A minibinder for the VPS9 domain of human ankyrin repeat domain-containing protein 27

The starting design was a 74-residue minibinder that laid its second and third helices, and the loop between them, against a largely helical face of the VPS9 domain of human ankyrin repeat domain-containing protein 27. All structures described here were computed models, and all binding outcomes were predictions drawn from them.

Target sequence: ASEDAAFNKITRSLQDLQQKDIGVKPEFSFNIPRAKRELAQLNKCTSPQQKLVCLRKVVQLITQSPSQRVNLETMCADDLLSVLLYLLVKTEIPNWMANLSYIKNFRFSSLAKDELGYCLTSFEAAIEYIRQGSLSAKP

Starting binder sequence: SYEPLIERLAREAVGKLPGVSEEEKKRAVEELKENLRGSIRYLSRLGVEFKSGKLAFRAVLVMARDALEVVRNQ

On the binder's second helix, Y42 rested against target E115, Y118 and C119. In the loop, binder V48 met target T63, M75 and C76, while binder E49 made backbone hydrogen bonds with target M75 and A77. On the third helix, the backbone of binder K54, L55 and A56 hydrogen-bonded to target D78, and binder V62 lay over target E124, A125 and E128. This design was the current lead at the outset.

The first variant made the binder swap Y42F, removing the hydroxyl from the ring beside target E115, Y118 and C119. With Y42F, predicted binding held steady, and the swap was not kept. Phenylalanine retained those neighbors and also reached target V59, suggesting that the hydroxyl contributed little.

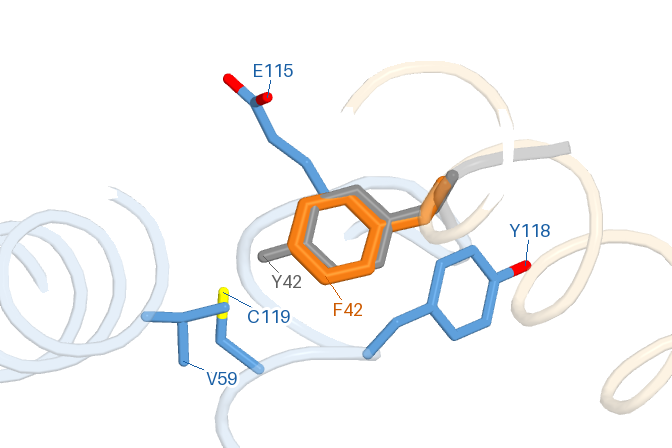
Binder Y42F, with the old side chain in gray, the new one in orange, and target V59, E115, Y118 and C119 in blue. The close-ups each come from a single predicted structure, whose polar contacts are dashed; the text counts only contacts that most of the models share.

R65Y, on the binder's third helix, replaced an arginine that formed a salt bridge with target E128. After this swap, the binder's predicted affinity matched that of the current lead, which stayed in place. Tyrosine found no lasting contact, while binder N35 and S39 gained backbone hydrogen bonds to target Y118. The bridge may have been dispensable, or its loss offset.

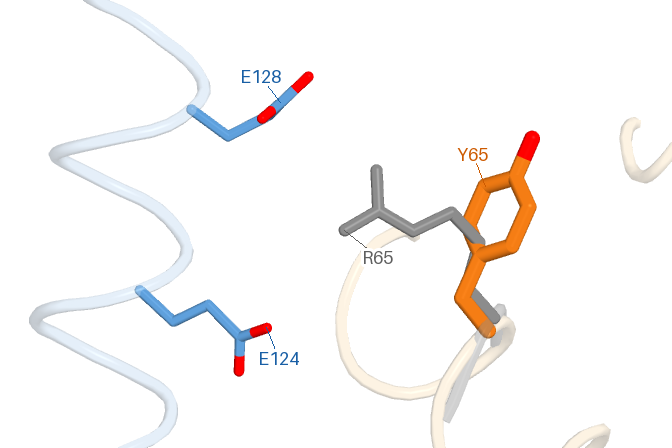
Binder R65Y with target E124 and E128.

L55E changed the binder leucine that nestled among target D78, L81, S82, L85 and Y129. This variant greatly reduced predicted binding relative to the current lead and was dropped. Glutamate lost contact with target S82 and L85, and the backbone hydrogen bonds from binder positions 54 and 55 to target D78 disappeared. A negative charge was probably costly in a largely nonpolar pocket with an aspartate at its edge.

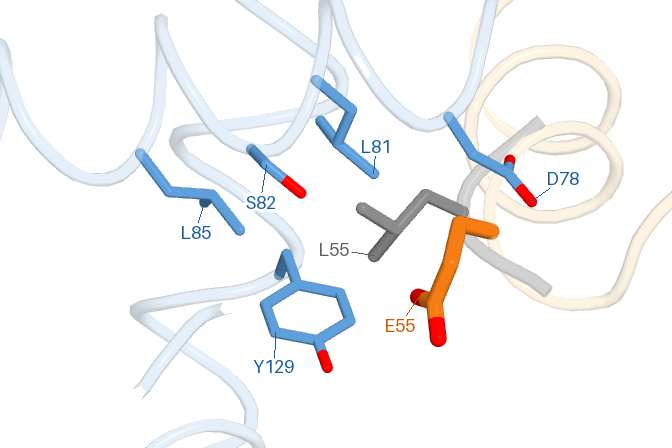
Binder L55E with target D78, L81, S82, L85 and Y129.

R72K exchanged positive side chains near the binder's C-terminus, where arginine had no persistent target contact. Carrying R72K, the modelled complex appeared as stable as the current lead, and arginine stayed. Lysine also found no partner. Elsewhere, binder M63 left target T121, and binder D66 lost both its salt bridge to target K104 and its proximity to the like-charged target E124, with no evident net cost.

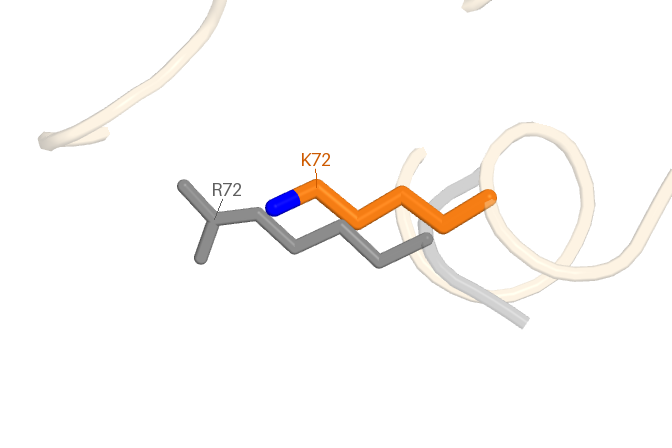
Binder R72K, with no target residue near enough to be drawn.

L55M put methionine in place of the binder leucine contacting target D78, L81, S82, L85 and Y129. With L55M, predicted binding weakened, so leucine remained. Methionine kept the same contacts, including the backbone hydrogen bond, leaving no clear local explanation. Branched, less flexible leucine may have fitted better, although the salt bridges from binder R65 and D66 to target E128 and K104 were also lost.

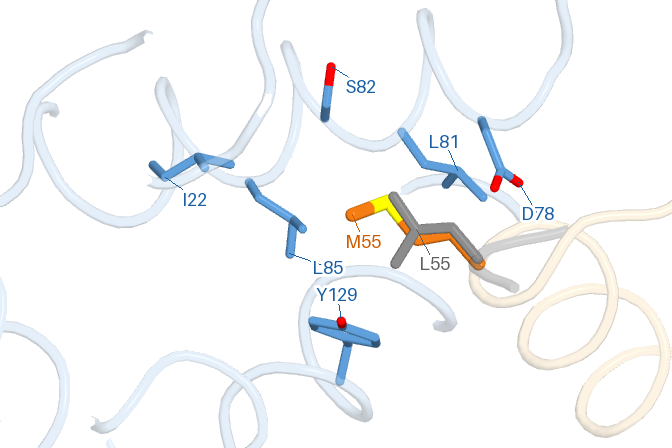
Binder L55M with target I22, D78, L81, S82, L85 and Y129.

Y42W enlarged the binder ring lying against target E115, Y118 and C119. After Y42W, the binder showed a gain in predicted affinity, and this variant became the current lead. Tryptophan kept those contacts and added target V59. Phenylalanine had reached that valine without benefit, so the gain more likely came from the broader indole ring covering the patch more fully.

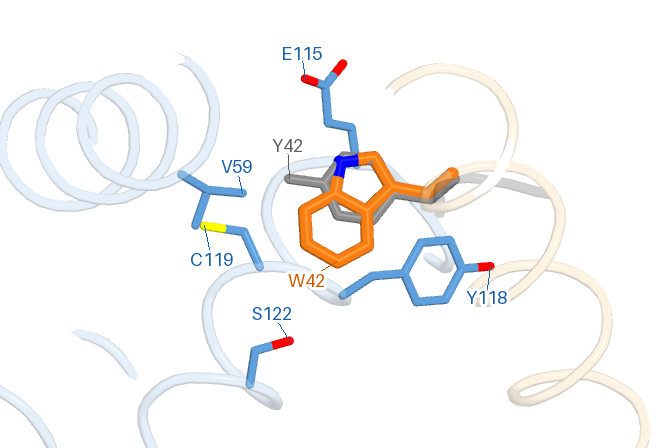
Binder Y42W with target V59, E115, Y118, C119 and S122.

N35Q lengthened a second-helix side chain that, in the current lead, only grazed target K113 and Y118. The variant did essentially nothing to predicted binding and was set aside. Glutamine remained just as peripheral, suggesting that extra reach offered little here, and small contact shifts elsewhere brought no net benefit.

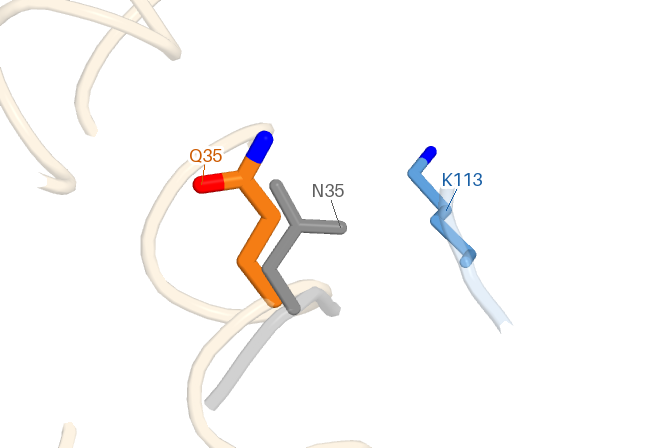
Binder N35Q with target K113.

A59F placed an aromatic ring on the binder's third helix, where alanine had lightly brushed target L81 and A125. Carrying A59F, the modelled complex appeared less stable than the current lead, and the swap was discarded. The ring contacted target L81, L85, A125, A126 and Y129, but binder R58 lost its hydrogen bond to target Q132 and binder V62 left target E124. The bulk may have forced neighboring residues out of their preferred seating.

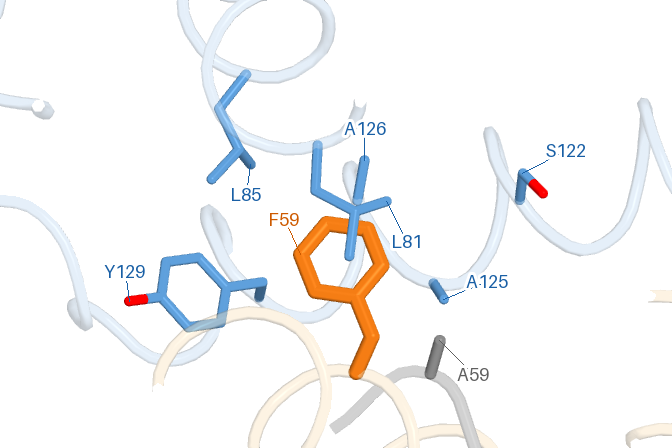
Binder A59F with target L81, L85, S122, A125, A126 and Y129.

W42N substituted a small amide for the binder tryptophan covering target V59, E115, Y118 and C119. With W42N, predicted binding fell, and the current lead kept tryptophan. Asparagine hydrogen-bonded to the backbone of target K113 and still met target E115 and Y118, but no longer reached V59 or C119. The new bond apparently could not replace broad nonpolar contact.

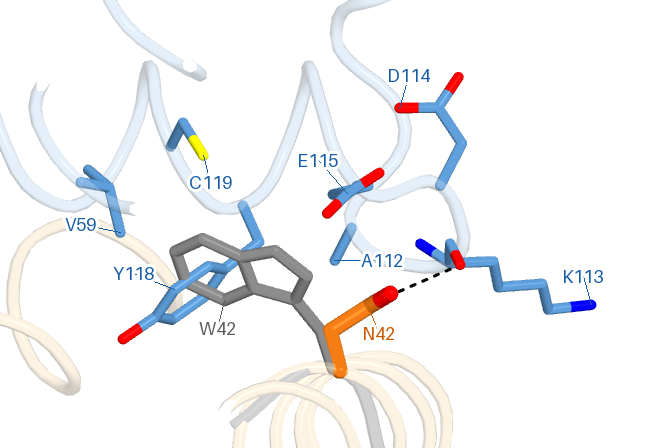
Binder W42N with target V59, A112, K113, D114, E115, Y118 and C119.

R58I replaced a third-helix arginine that leaned on target Y129 and hydrogen-bonded to target Q132 and S134. After R58I, the binder showed a slight gain in predicted affinity, and the swap joined Y42W in the current lead. Isoleucine gave up those interactions and settled against target A125 and E128. Compact packing may have been worth a little more than hydrogen bonds from a flexible side chain competing with water.

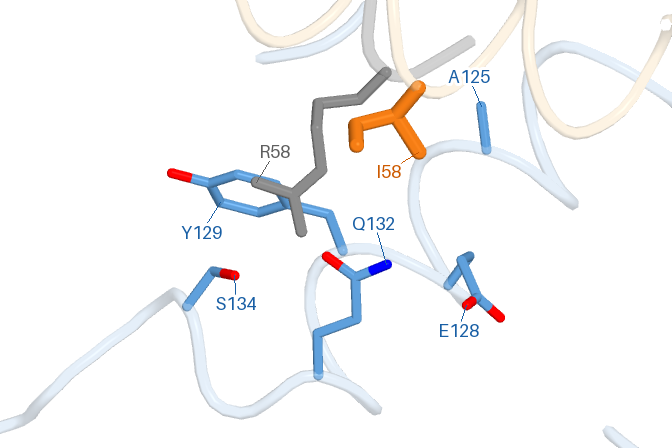
Binder R58I with target A125, E128, Y129, Q132 and S134.

A56K introduced lysine early in the binder's third helix, where alanine's backbone hydrogen-bonded to target D78. The variant reduced predicted binding relative to the current lead and was not retained. Lysine preserved that bond and touched target A77, but formed no salt bridge with the aspartate. Binder I58 also lost target A125 and E128, so accommodating the long, charged side chain may have shifted the helix.

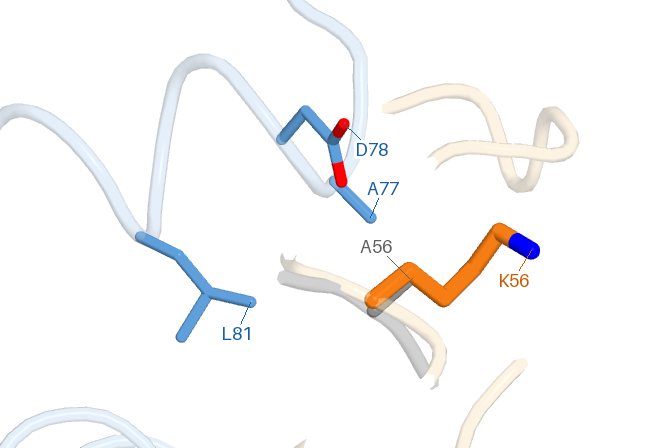
Binder A56K with target A77, D78 and L81.

V48L extended the binder loop residue that sat against target T63, M75 and C76. Carrying V48L, the computed complex looked less stable than the current lead, so valine stayed. Leucine traded target C76 for L80, while binder E49 also lost target C76 and binder L55 lost target S82. The shorter valine probably let the loop sit more snugly.

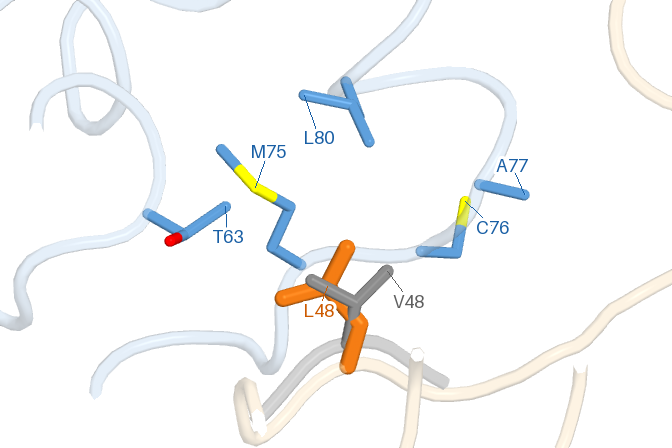
Binder V48L with target T63, M75, C76, A77 and L80.

E49I changed the next binder loop residue, which touched target C76 and paired with the backbone of target M75 and A77. With E49I, predicted binding was about level, and the current lead stood. Isoleucine preserved all these interactions, consistent with a position that worked mainly through its backbone.

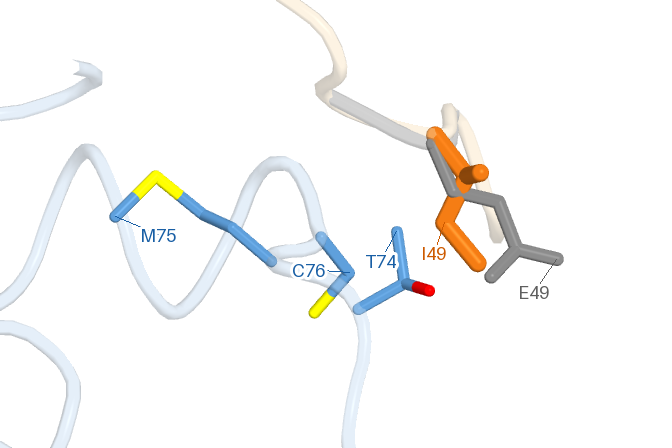
Binder E49I with target T74, M75 and C76.

G47E added an acidic side chain to the binder loop where glycine skimmed target T74 and M75. After G47E, predicted affinity was on a par with the current lead, and glycine was retained. Glutamate made only glancing contact with those residues and target S65, probably too little to matter.

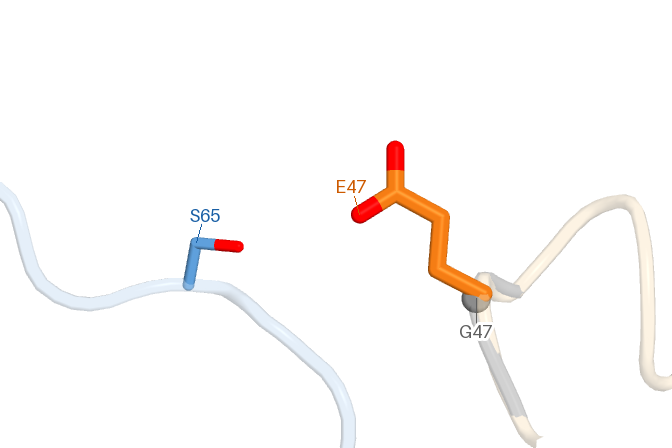
Binder G47E with target S65.

A59L enlarged the binder alanine that now sat just within reach of target T121 and A125. This variant improved predicted binding and became the current lead, carrying Y42W and R58I with it. Leucine made firm contact with both target residues. Binder F50 also gained target A77, while binder M63 left target T121 and binder E49 left the side of target C76. Leucine plausibly filled space left by alanine without the disruption of a rigid ring, though phenylalanine had been tested before R58I was present.

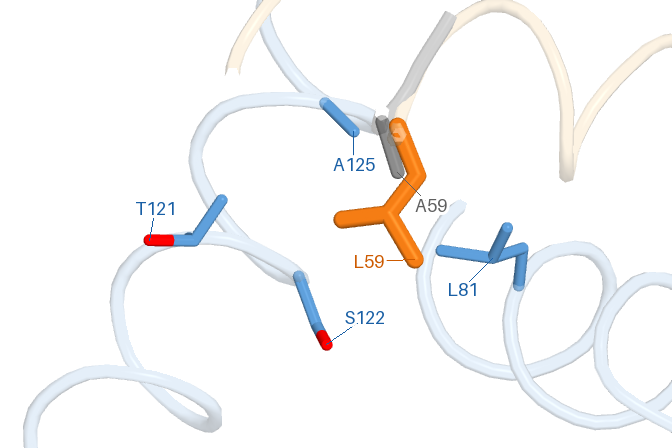
Binder A59L with target L81, T121, S122 and A125.

N35S shortened the binder asparagine at the fringe of target K113 and Y118. Carrying N35S, the modelled complex seemed as stable as the current lead, and the swap was not adopted. Serine hardly engaged either residue. Together with N35Q, this suggested that the length of a polar side chain mattered little here.

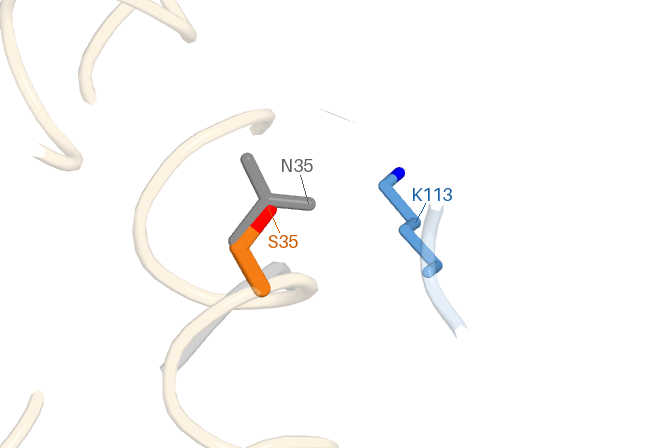
Binder N35S with target K113.

L46N put an amide at the end of the binder's second helix, where leucine rested on target T63. With L46N, predicted binding held steady, leaving the current lead unchanged. Asparagine kept that contact and added a hydrogen bond to target R56, which may simply have balanced the loss of nonpolar surface.

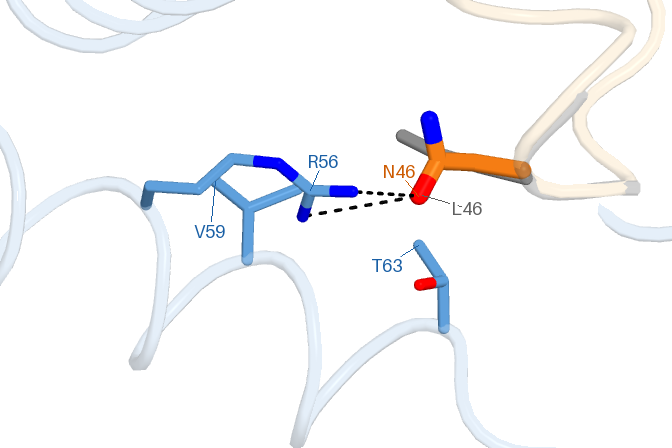
Binder L46N with target R56, V59 and T63.

L43I moved the branch point of a second-helix side chain that scarcely reached target A77 and L80. After L43I, the binder's expected affinity was about that of the current lead, and leucine stayed. Isoleucine touched the same residues just as lightly, so the fit was probably too loose to distinguish the two shapes.

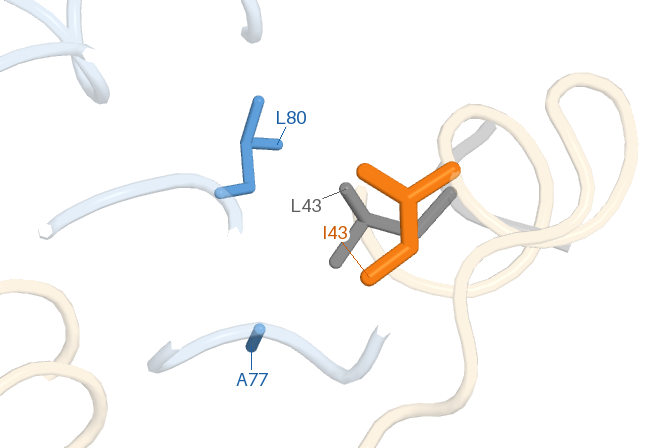
Binder L43I with target A77 and L80.

The best design overall was Y42W+R58I+A59L. Its predicted binding was far better than that of the starting design, and its interface was modelled with confidence.

Final binder sequence: SYEPLIERLAREAVGKLPGVSEEEKKRAVEELKENLRGSIRWLSRLGVEFKSGKLAFILVLVMARDALEVVRNQ

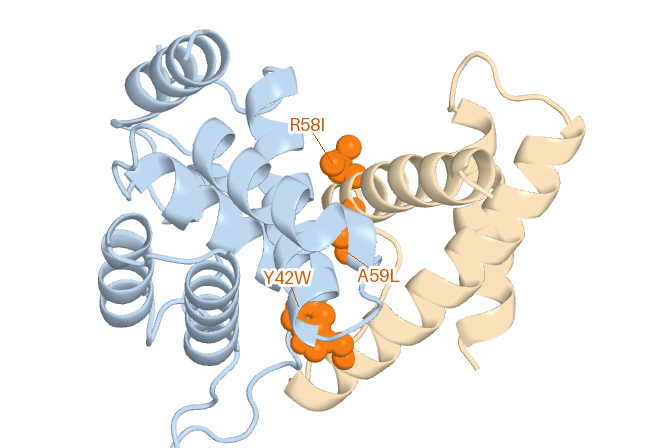
The final complex, with the target in pale blue, the binder in pale orange, and the side chains changed by Y42W+R58I+A59L as orange spheres.

The predictions favored a binder with well-fitted nonpolar side chains on both contacting helices. Binder position 42 did best with a large aromatic, tryptophan, against target V59, E115, Y118 and C119. Position 55 preferred leucine in the pocket lined by target L81, L85 and Y129. Leucine at 59 suited target T121 and A125, with a smaller benefit from isoleucine at 58, and binder V62, which was never varied, continued that surface. Between these patches, the models favored valine at binder position 48 and retained the backbone hydrogen bonds from position 49 to target M75 and A77, and from positions 54 to 56 to target D78.

Binder positions 35, 43, 46, 47, 49, 65 and 72 tolerated the swaps tried without gaining from them. The predictions argued most strongly against a negative charge at 55, and also against methionine there, asparagine at 42, leucine at 48, lysine at 56 and phenylalanine at 59. They favored added bulk where it appeared to fill available space while leaving the binder's helices and loop seated.